Sequence variants of a minibinder against a Megasphaera DUF192 domain-containing protein

The starting design was a three-helix minibinder of 63 residues that lay with helices 1 and 3 against strands and loops of its target, a DUF192 domain-containing protein from Megasphaera. All structures and binding changes described here were predicted computationally, and none was measured.

Target sequence: MKQICAVHAAGKPEVRLYVADSFWERLRGLLGTRQLPARTGLLLKHCNSIHMFFMHYGIDVVYVDKHFRIVKLVQNLRPWQISGCLKAVHTIEVPVGTIAAMGWKLQEPLFL

Starting design: NRLVEGGKEAVKFAEEEAPPEHADELLSKANEILEAAERGDSEELMEKLEQFIEIFNRLSAEQ

Predicted complex (target, then binder):
């Protein structure tokens, strides 16, 4: 993972995202062997579904459309589960508790 | 058996989330994942799982 961007909702704290381009690299390198620090996450571009196979901990998941507007929120997606959102263009993975801590709501735009 | 539980989750996800026009294709792939899990073939399971995710992702891109 080589790229970093940041997102925030209006009036709310920033979260730094590592940008990932491949399914295997995204899962194997970051979520399978390391816990992310608070206020960090993973951006899966052009990805509307994920699986948690071989993961050791849960995550929060934010699905966004092409304008980075939140279209689905999943808190505490557990190991060995699958999640997806047909309306989404991108998927954001963050530590469990991030959605609640940031106060993110459906239909909120996330600014880059 | 964690693999079998994972395969069952794939079938459940396909049953709950597949659009009607693509339900047969996604269910067929999810059952392949479960069958691989039941054989303990984790390499085949991951190959089929990747194929399943790609199909679902392609459906969204067409919207």
């Amino acid at each position: 993972m080589k790229q970093i961007c940041a997102v925030h909702a209006a009036g709310k704290p920033e979260v730094r995202l590592y940008v990932a381009d491949s399914f295997w690299e995204r899962l194997r390198g970051l979520l399978g062997t390391r816990q992310l620090p608070a206020r960090t996450g993973l951006l899966l571009k052009h990805c509307n579904s994920i699986h948690m196979f071989f993961m050791h901990y849960g995550i929060d998941v934010v699905y966004v459309d092409k304008h980075f507007r939140i279209v689905k929120l999943v808190q505490n997606l557990r190991p060995w589960q699958i999640s997806g959102c047909l309306k989404a263009v991108h998927t954001i993975e963050v530590p469990v508790g991030t959605i609640a801590a940031m106060g993110w709501k459906l239909q909120e735009p996330l600014f880059l | 058996n964690r693999l079998v539980e994972g395969g069952k989750e794939a079938v459940k996800f396909a049953e709950e989330e597949a659009p009607p026009e693509h339900a047969d294709e996604l269910l067929s792939k999810a059952n392949e994942i479960l069958e691989a899990a039941e054989r303990g073939d984790s390499e085949e399971l991951m190959e089929k799982l990747e194929q399943f995710i790609e199909i679902f992702n392609r459906l969204s891109a067409e919207q």

Helix 3 supplied most of the interface, running from the target's F53 and F54 past S49 to N48, L86 and A88. Helix 1 lay against target F54, W80 and I82 to G84. Each variant was made from the best design so far, called the parent, and edits always refer to binder positions.

R2S/L59I altered an arginine that rested on target W80 and a leucine that grazed target L86. The predicted verdict was an impaired binder. No reliable pose emerged, but serine may have been too short to cover the tryptophan ring.

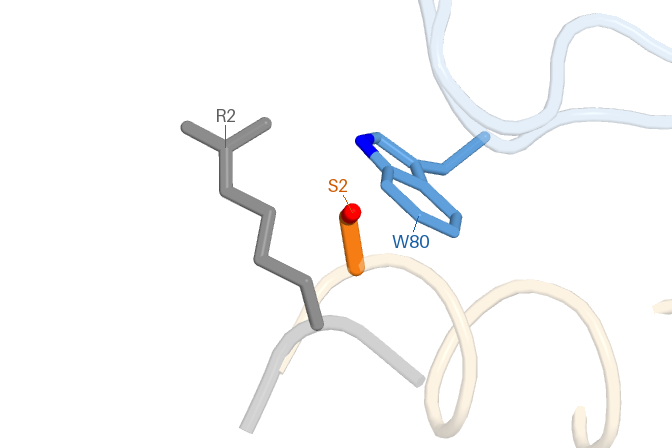
R2S beside target W80, overlaid on the parent's pose, with the old side chain in gray, the new one in orange and the target in blue. Each close-up shows one of several predicted models, with close polar atoms joined by dashes; the text counts only contacts that most of the models share.

F13L/P19T/F56Y changed F13, which lay on target I82, S83 and G84, and loop residue P19, which met target L86. F56 contacted target N48, S49 and G84 to L86, with a backbone hydrogen bond to N48. The variant roughly matched the parent in predicted binding and was not kept. It could not be placed confidently, so this tolerance went unexplained.

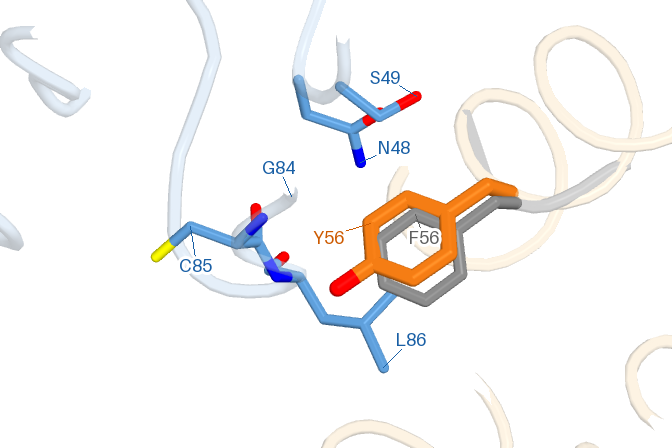
F56Y among target N48, S49, G84, C85 and L86.

S60T added a methyl group to a helix 3 serine that hydrogen-bonded to target N48 and the backbone of L86 and A88. The calculation suggested poorer binding. The pose was uncertain, but since threonine retains a hydroxyl, its branched shape was the likelier problem.

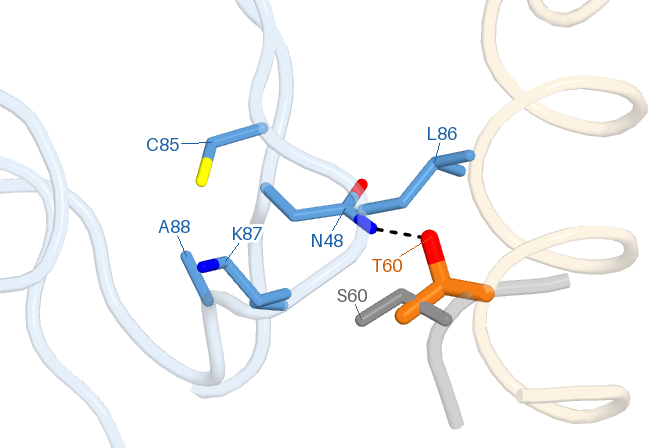
S60T with target N48 and C85 to A88.

G6M/F56H replaced a helix 1 glycine that brushed target F53 and W80, along with the phenylalanine lying across target N48, S49 and G84 to L86. Binding was predicted to be impaired, and no dependable pose was obtained. Methionine may have crowded the aromatic patch, or the smaller, more polar histidine may have filled its site poorly.

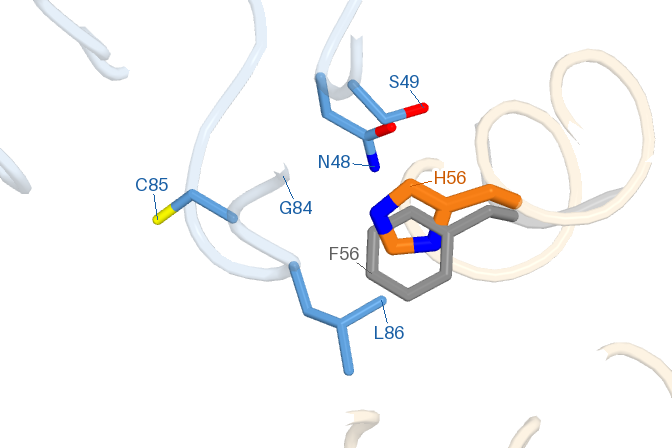
F56H overlaid on the parent's pose, with target N48, S49 and G84 to L86.

M46R/L49Y changed helix 3 where M46 touched target F54 and L49 sat against target H51, F53 and I82. This binder was computed to underperform the parent. Its placement was unresolved, although a charge and a bulky phenol could each have disturbed this largely nonpolar contact.

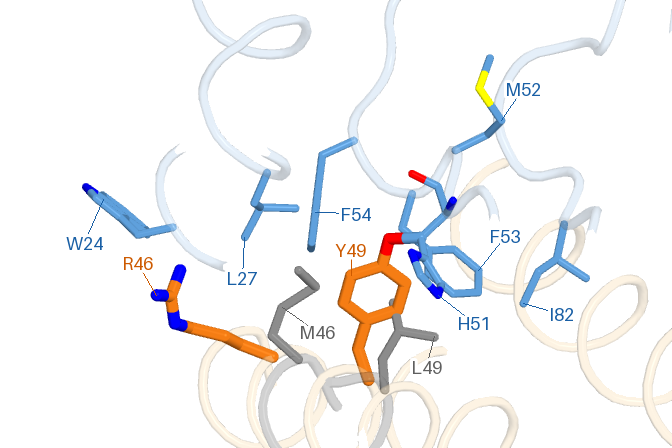
M46R and L49Y with target W24, L27, H51 to F54 and I82.

E50Y/S60I replaced a glutamate that had no steady partner and the serine bonded to target N48, L86 and A88. Modelling pointed to poorer binding, without a trustworthy pose. Isoleucine is branched like threonine and also lacks a hydroxyl, making position 60 a plausible cause, though the tyrosine was not tested alone.

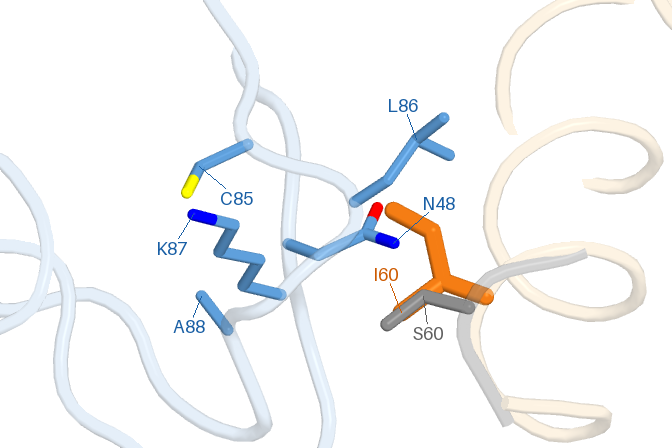
S60I overlaid on the parent's pose, with target N48 and C85 to A88.

R2K/E50H/I53V edited the arginine on target W80, the unengaged glutamate, and a helix 3 isoleucine that leaned on target S49. The prediction was a greatly improved binder, which became the parent. K2 stayed on W80, H50 reached L27 in a target helix, and V53 only skimmed S49, while binder S60 lost its hydrogen bond to target N48. Histidine may have helped by extending the interface onto a nonpolar surface, but the edits' shares could not be separated.

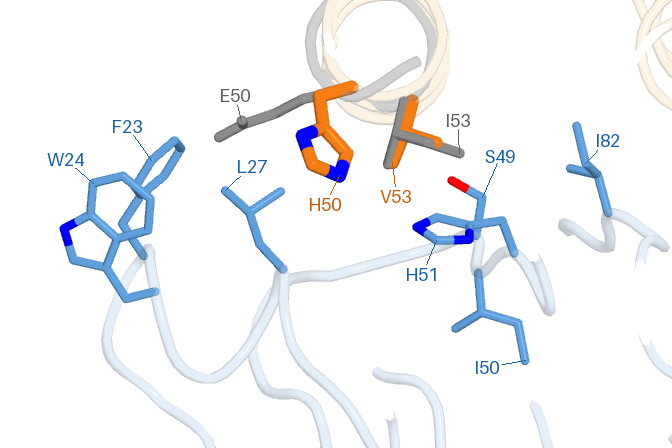
E50H and I53V with target F23, W24, L27, S49 to H51 and I82.

F13L/V53I/N57E changed the ring on target I82 to G84, the valine near target S49, and an asparagine hydrogen-bonded to the backbone of target H46 and N48. The variant fell far below the parent in predicted binding. L13 kept the same partners and I53 lightly touched target S49 and H51, but E57 made neither hydrogen bond. Binder L3 also left target F54, while binder E17 gained a bond to the backbone of target L86. Glutamate's inability to donate hydrogen bonds offered a likely explanation.

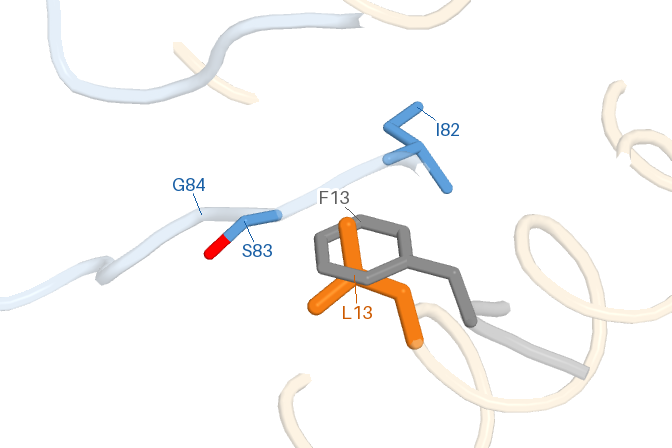
F13L against target I82, S83 and G84.

F56Y/N57W/S60E enlarged the helix 3 residues around target N48, to which F56 and N57 were hydrogen-bonded and which S60 only brushed. The calculation suggested much poorer binding and gave no reliable pose. The combined bulk probably exceeded the room beside these target loops.

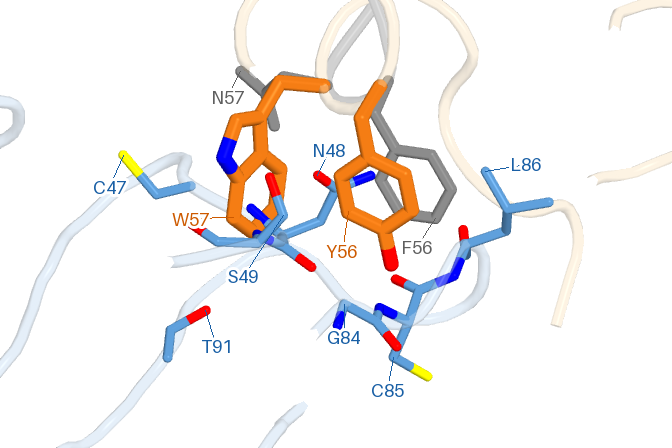
F56Y and N57W overlaid on the parent's pose, with target C47 to S49, G84 to L86 and T91.

G7T placed a side chain on helix 1 where glycine had just reached target F53. The verdict was a severe predicted impairment. Although the complex was not confidently modelled, threonine may have obstructed the approach to F53 or disturbed the binder's own helices.

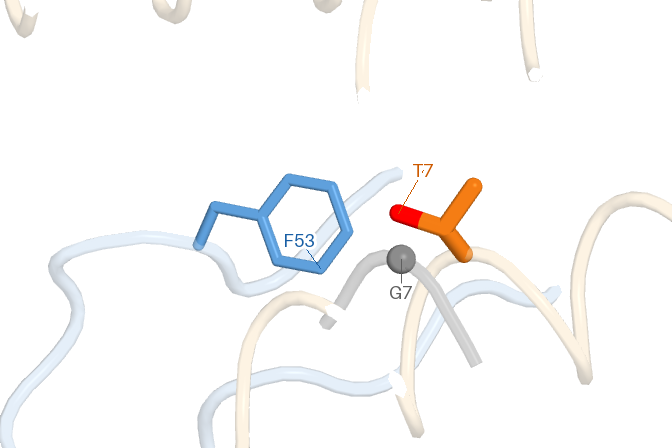
G7T next to target F53.

V53I restored the starting residue where valine made marginal contact with target S49. This binder was predicted to outbind the parent and was carried forward. I53 settled against target S49 and I50, so its extra carbon probably filled space along that strand. The earlier gain from R2K/E50H/I53V therefore seemed to have come from K2, H50 or both.

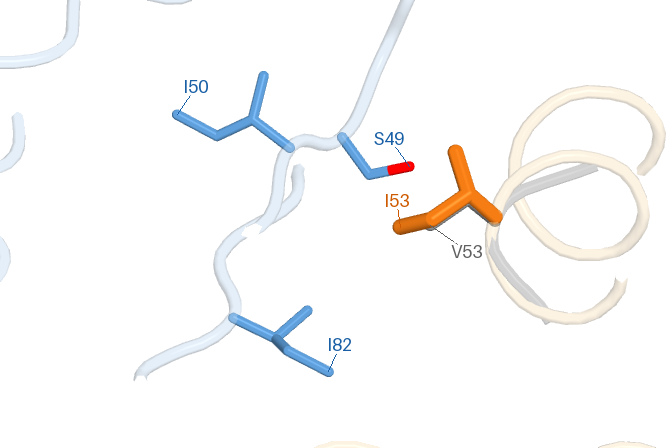
V53I with target S49, I50 and I82.

L49Y, on its own, replaced the leucine seated against target H51, F53 and I82. Modelling indicated much weaker binding. The pose was uncertain, but a long, rigid, hydroxyl-bearing ring presumably fitted this site less well than a compact aliphatic group.

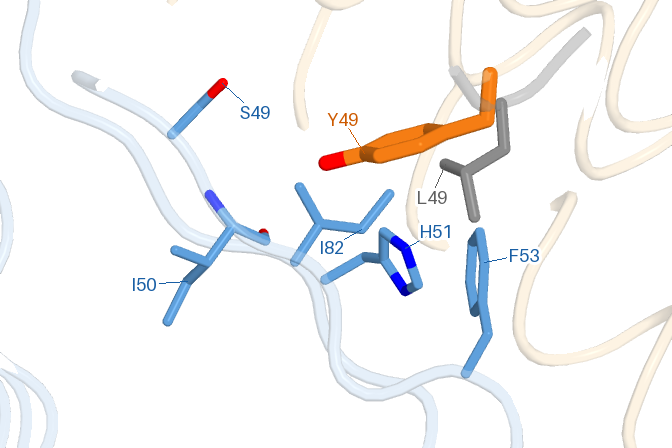
L49Y with target S49 to H51, F53 and I82.

A10L/H50E altered a helix 1 alanine that grazed target I82 and the histidine lying on target L27. The result was a strongly impaired binder by prediction, with no dependable placement. Glutamate may have given up the L27 contact, though crowding by the new leucine could equally have contributed.

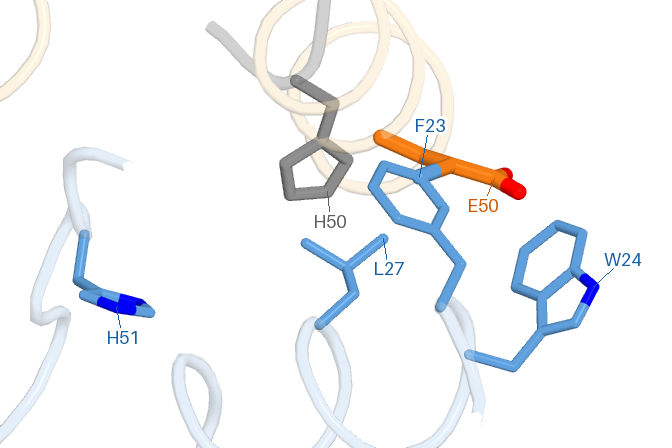
H50E with target F23, W24, L27 and H51.

M46I/N57T exchanged the methionine on target F54 and the asparagine bonded to the backbone of target H46 and N48. The variant was computed to underperform the parent by a wide margin. I46 still met F54, whereas T57 formed a hydrogen bond to N48 in place of the backbone bonds. Their loss was the likelier cause, although both new residues also tend to be less favorable in helices than methionine.

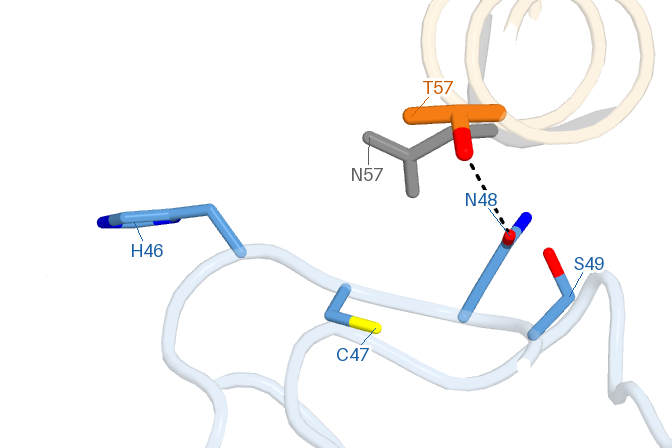
N57T beside target H46, C47, N48 and S49.

G7M/S60H enlarged the glycine near target F53 and the serine that, in this parent, hydrogen-bonded to the backbone of target A88. The calculation suggested far poorer binding. No reliable pose was available, but the result agreed with the other substitutions at these positions, implying little spare room at one or both.

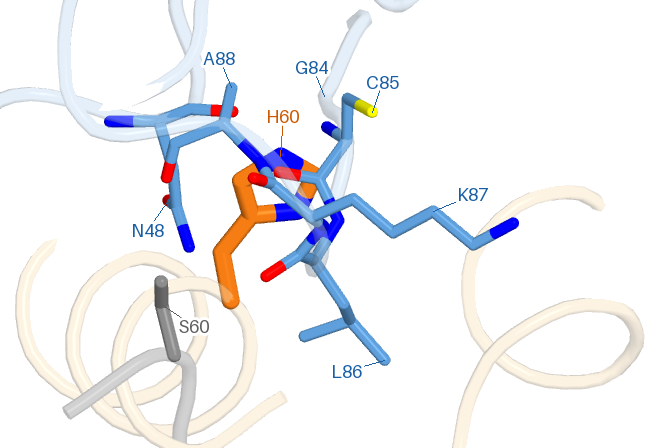
S60H overlaid on the parent's pose, with target N48 and G84 to A88.

L49Y/F56Y put tyrosines in place of the leucine on target H51, F53 and I82 and the phenylalanine on target N48, S49 and G84 to L86. The predicted verdict was a heavily impaired binder. Both tyrosines kept those neighbors, Y56 bonded to the backbone of target C85, and binder H50 reached target F23. However, residue 56 lost its backbone bond to N48, binder N57 disengaged from N48, and binder I53 lost its packing on S49. The larger rings may have nudged helix 3 out of its close fit.

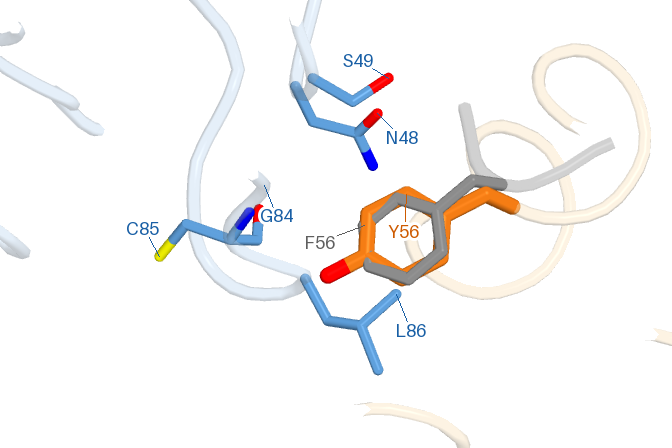
F56Y with target N48, S49, G84, C85 and L86.

L3P/F13Y edited helix 1, where L3 touched target F54 and W80 and F13 covered target I82 to G84. This variant was predicted to outbind the parent and replaced it. P3 retained only W80, while Y13 kept its neighbors and added a hydrogen bond to target S49. Binder I53 gained target H51, and binder N57 gained target C47 and a bond to the S49 backbone. In exchange, binder L49 lost its packing on target I82, as did F56 on target N48 and G84. The new hydroxyl was a plausible source of the gain, and proline is usually tolerated in a helix's first turn, but neither edit was isolated.

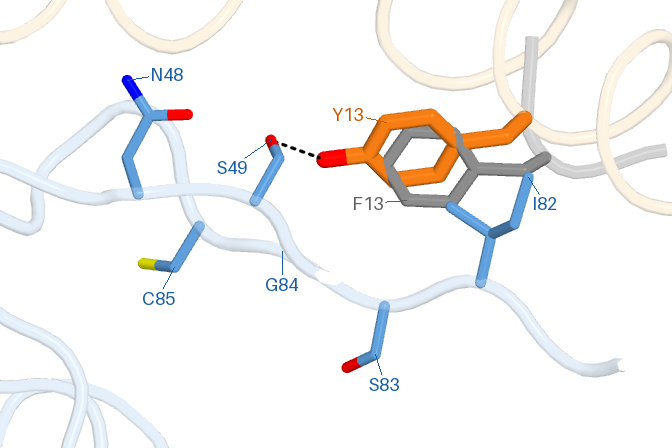
F13Y with target N48, S49 and I82 to C85.

L45E/L59A replaced helix 3 leucines, the former resting on target F53 and F54 and the latter just reaching target N48. Modelling suggested much poorer binding. Neither new residue held a steady contact, and the binder shifted: P3, Y13 and L49 lost target W80, G84 and H51, respectively. Binder E5 moved onto W80, and binder E17 formed a salt bridge with target K72 and a bond to the G84 backbone. A charge facing the phenylalanines probably dislodged a nonpolar anchor.

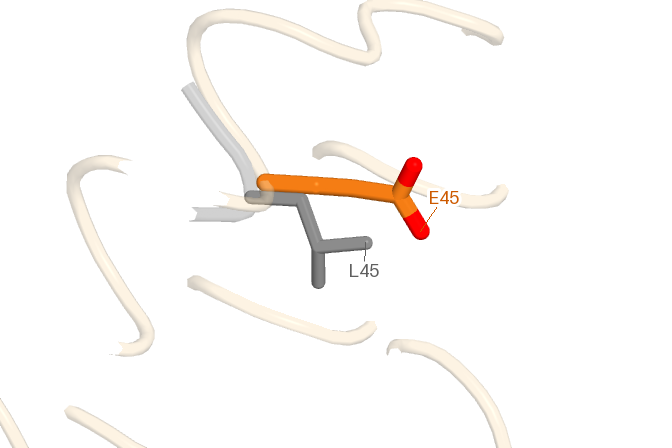
L45E with the parent overlaid on the variant's pose and no target residue near enough to be drawn.

The best design overall was the L3P/F13Y variant, which differed from the start by R2K/L3P/F13Y/E50H. It was predicted to bind far better than the starting design, and its interface was modelled with confidence.

Final design: NKPVEGGKEAVKYAEEEAPPEHADELLSKANEILEAAERGDSEELMEKLHQFIEIFNRLSAEQ

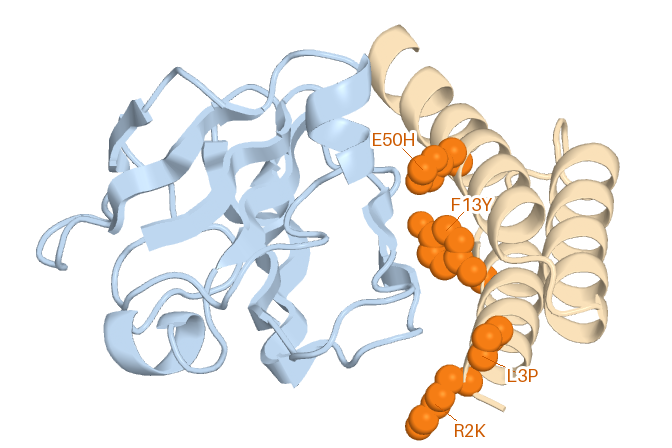
The whole final complex, with the target in pale blue, the binder in pale orange and side chains that differ from the start as orange spheres.

Overall, the predictions favored nonpolar cover for the target's aromatic patch: binder L45, M46 and L49, helped by I33, on target F53 and F54, and binder K2 and P3 on target W80. Along the target's S49 to H51 strand, they preferred isoleucine to valine at binder position 53, and the best design bonded Y13 to target S49 and laid H50 on target L27. At the target loops around N48 and L86, they favored phenylalanine at binder position 56, an asparagine able to bond to backbone at 57, and a small serine at 60. They argued against threonine at 7, tyrosine at 49 and anything larger than serine at 60. Less certainly, because the edits came in combination, they disfavored bulk at 6, 7 and 10, glutamate at 45, 50 or 57, and arginine at 46.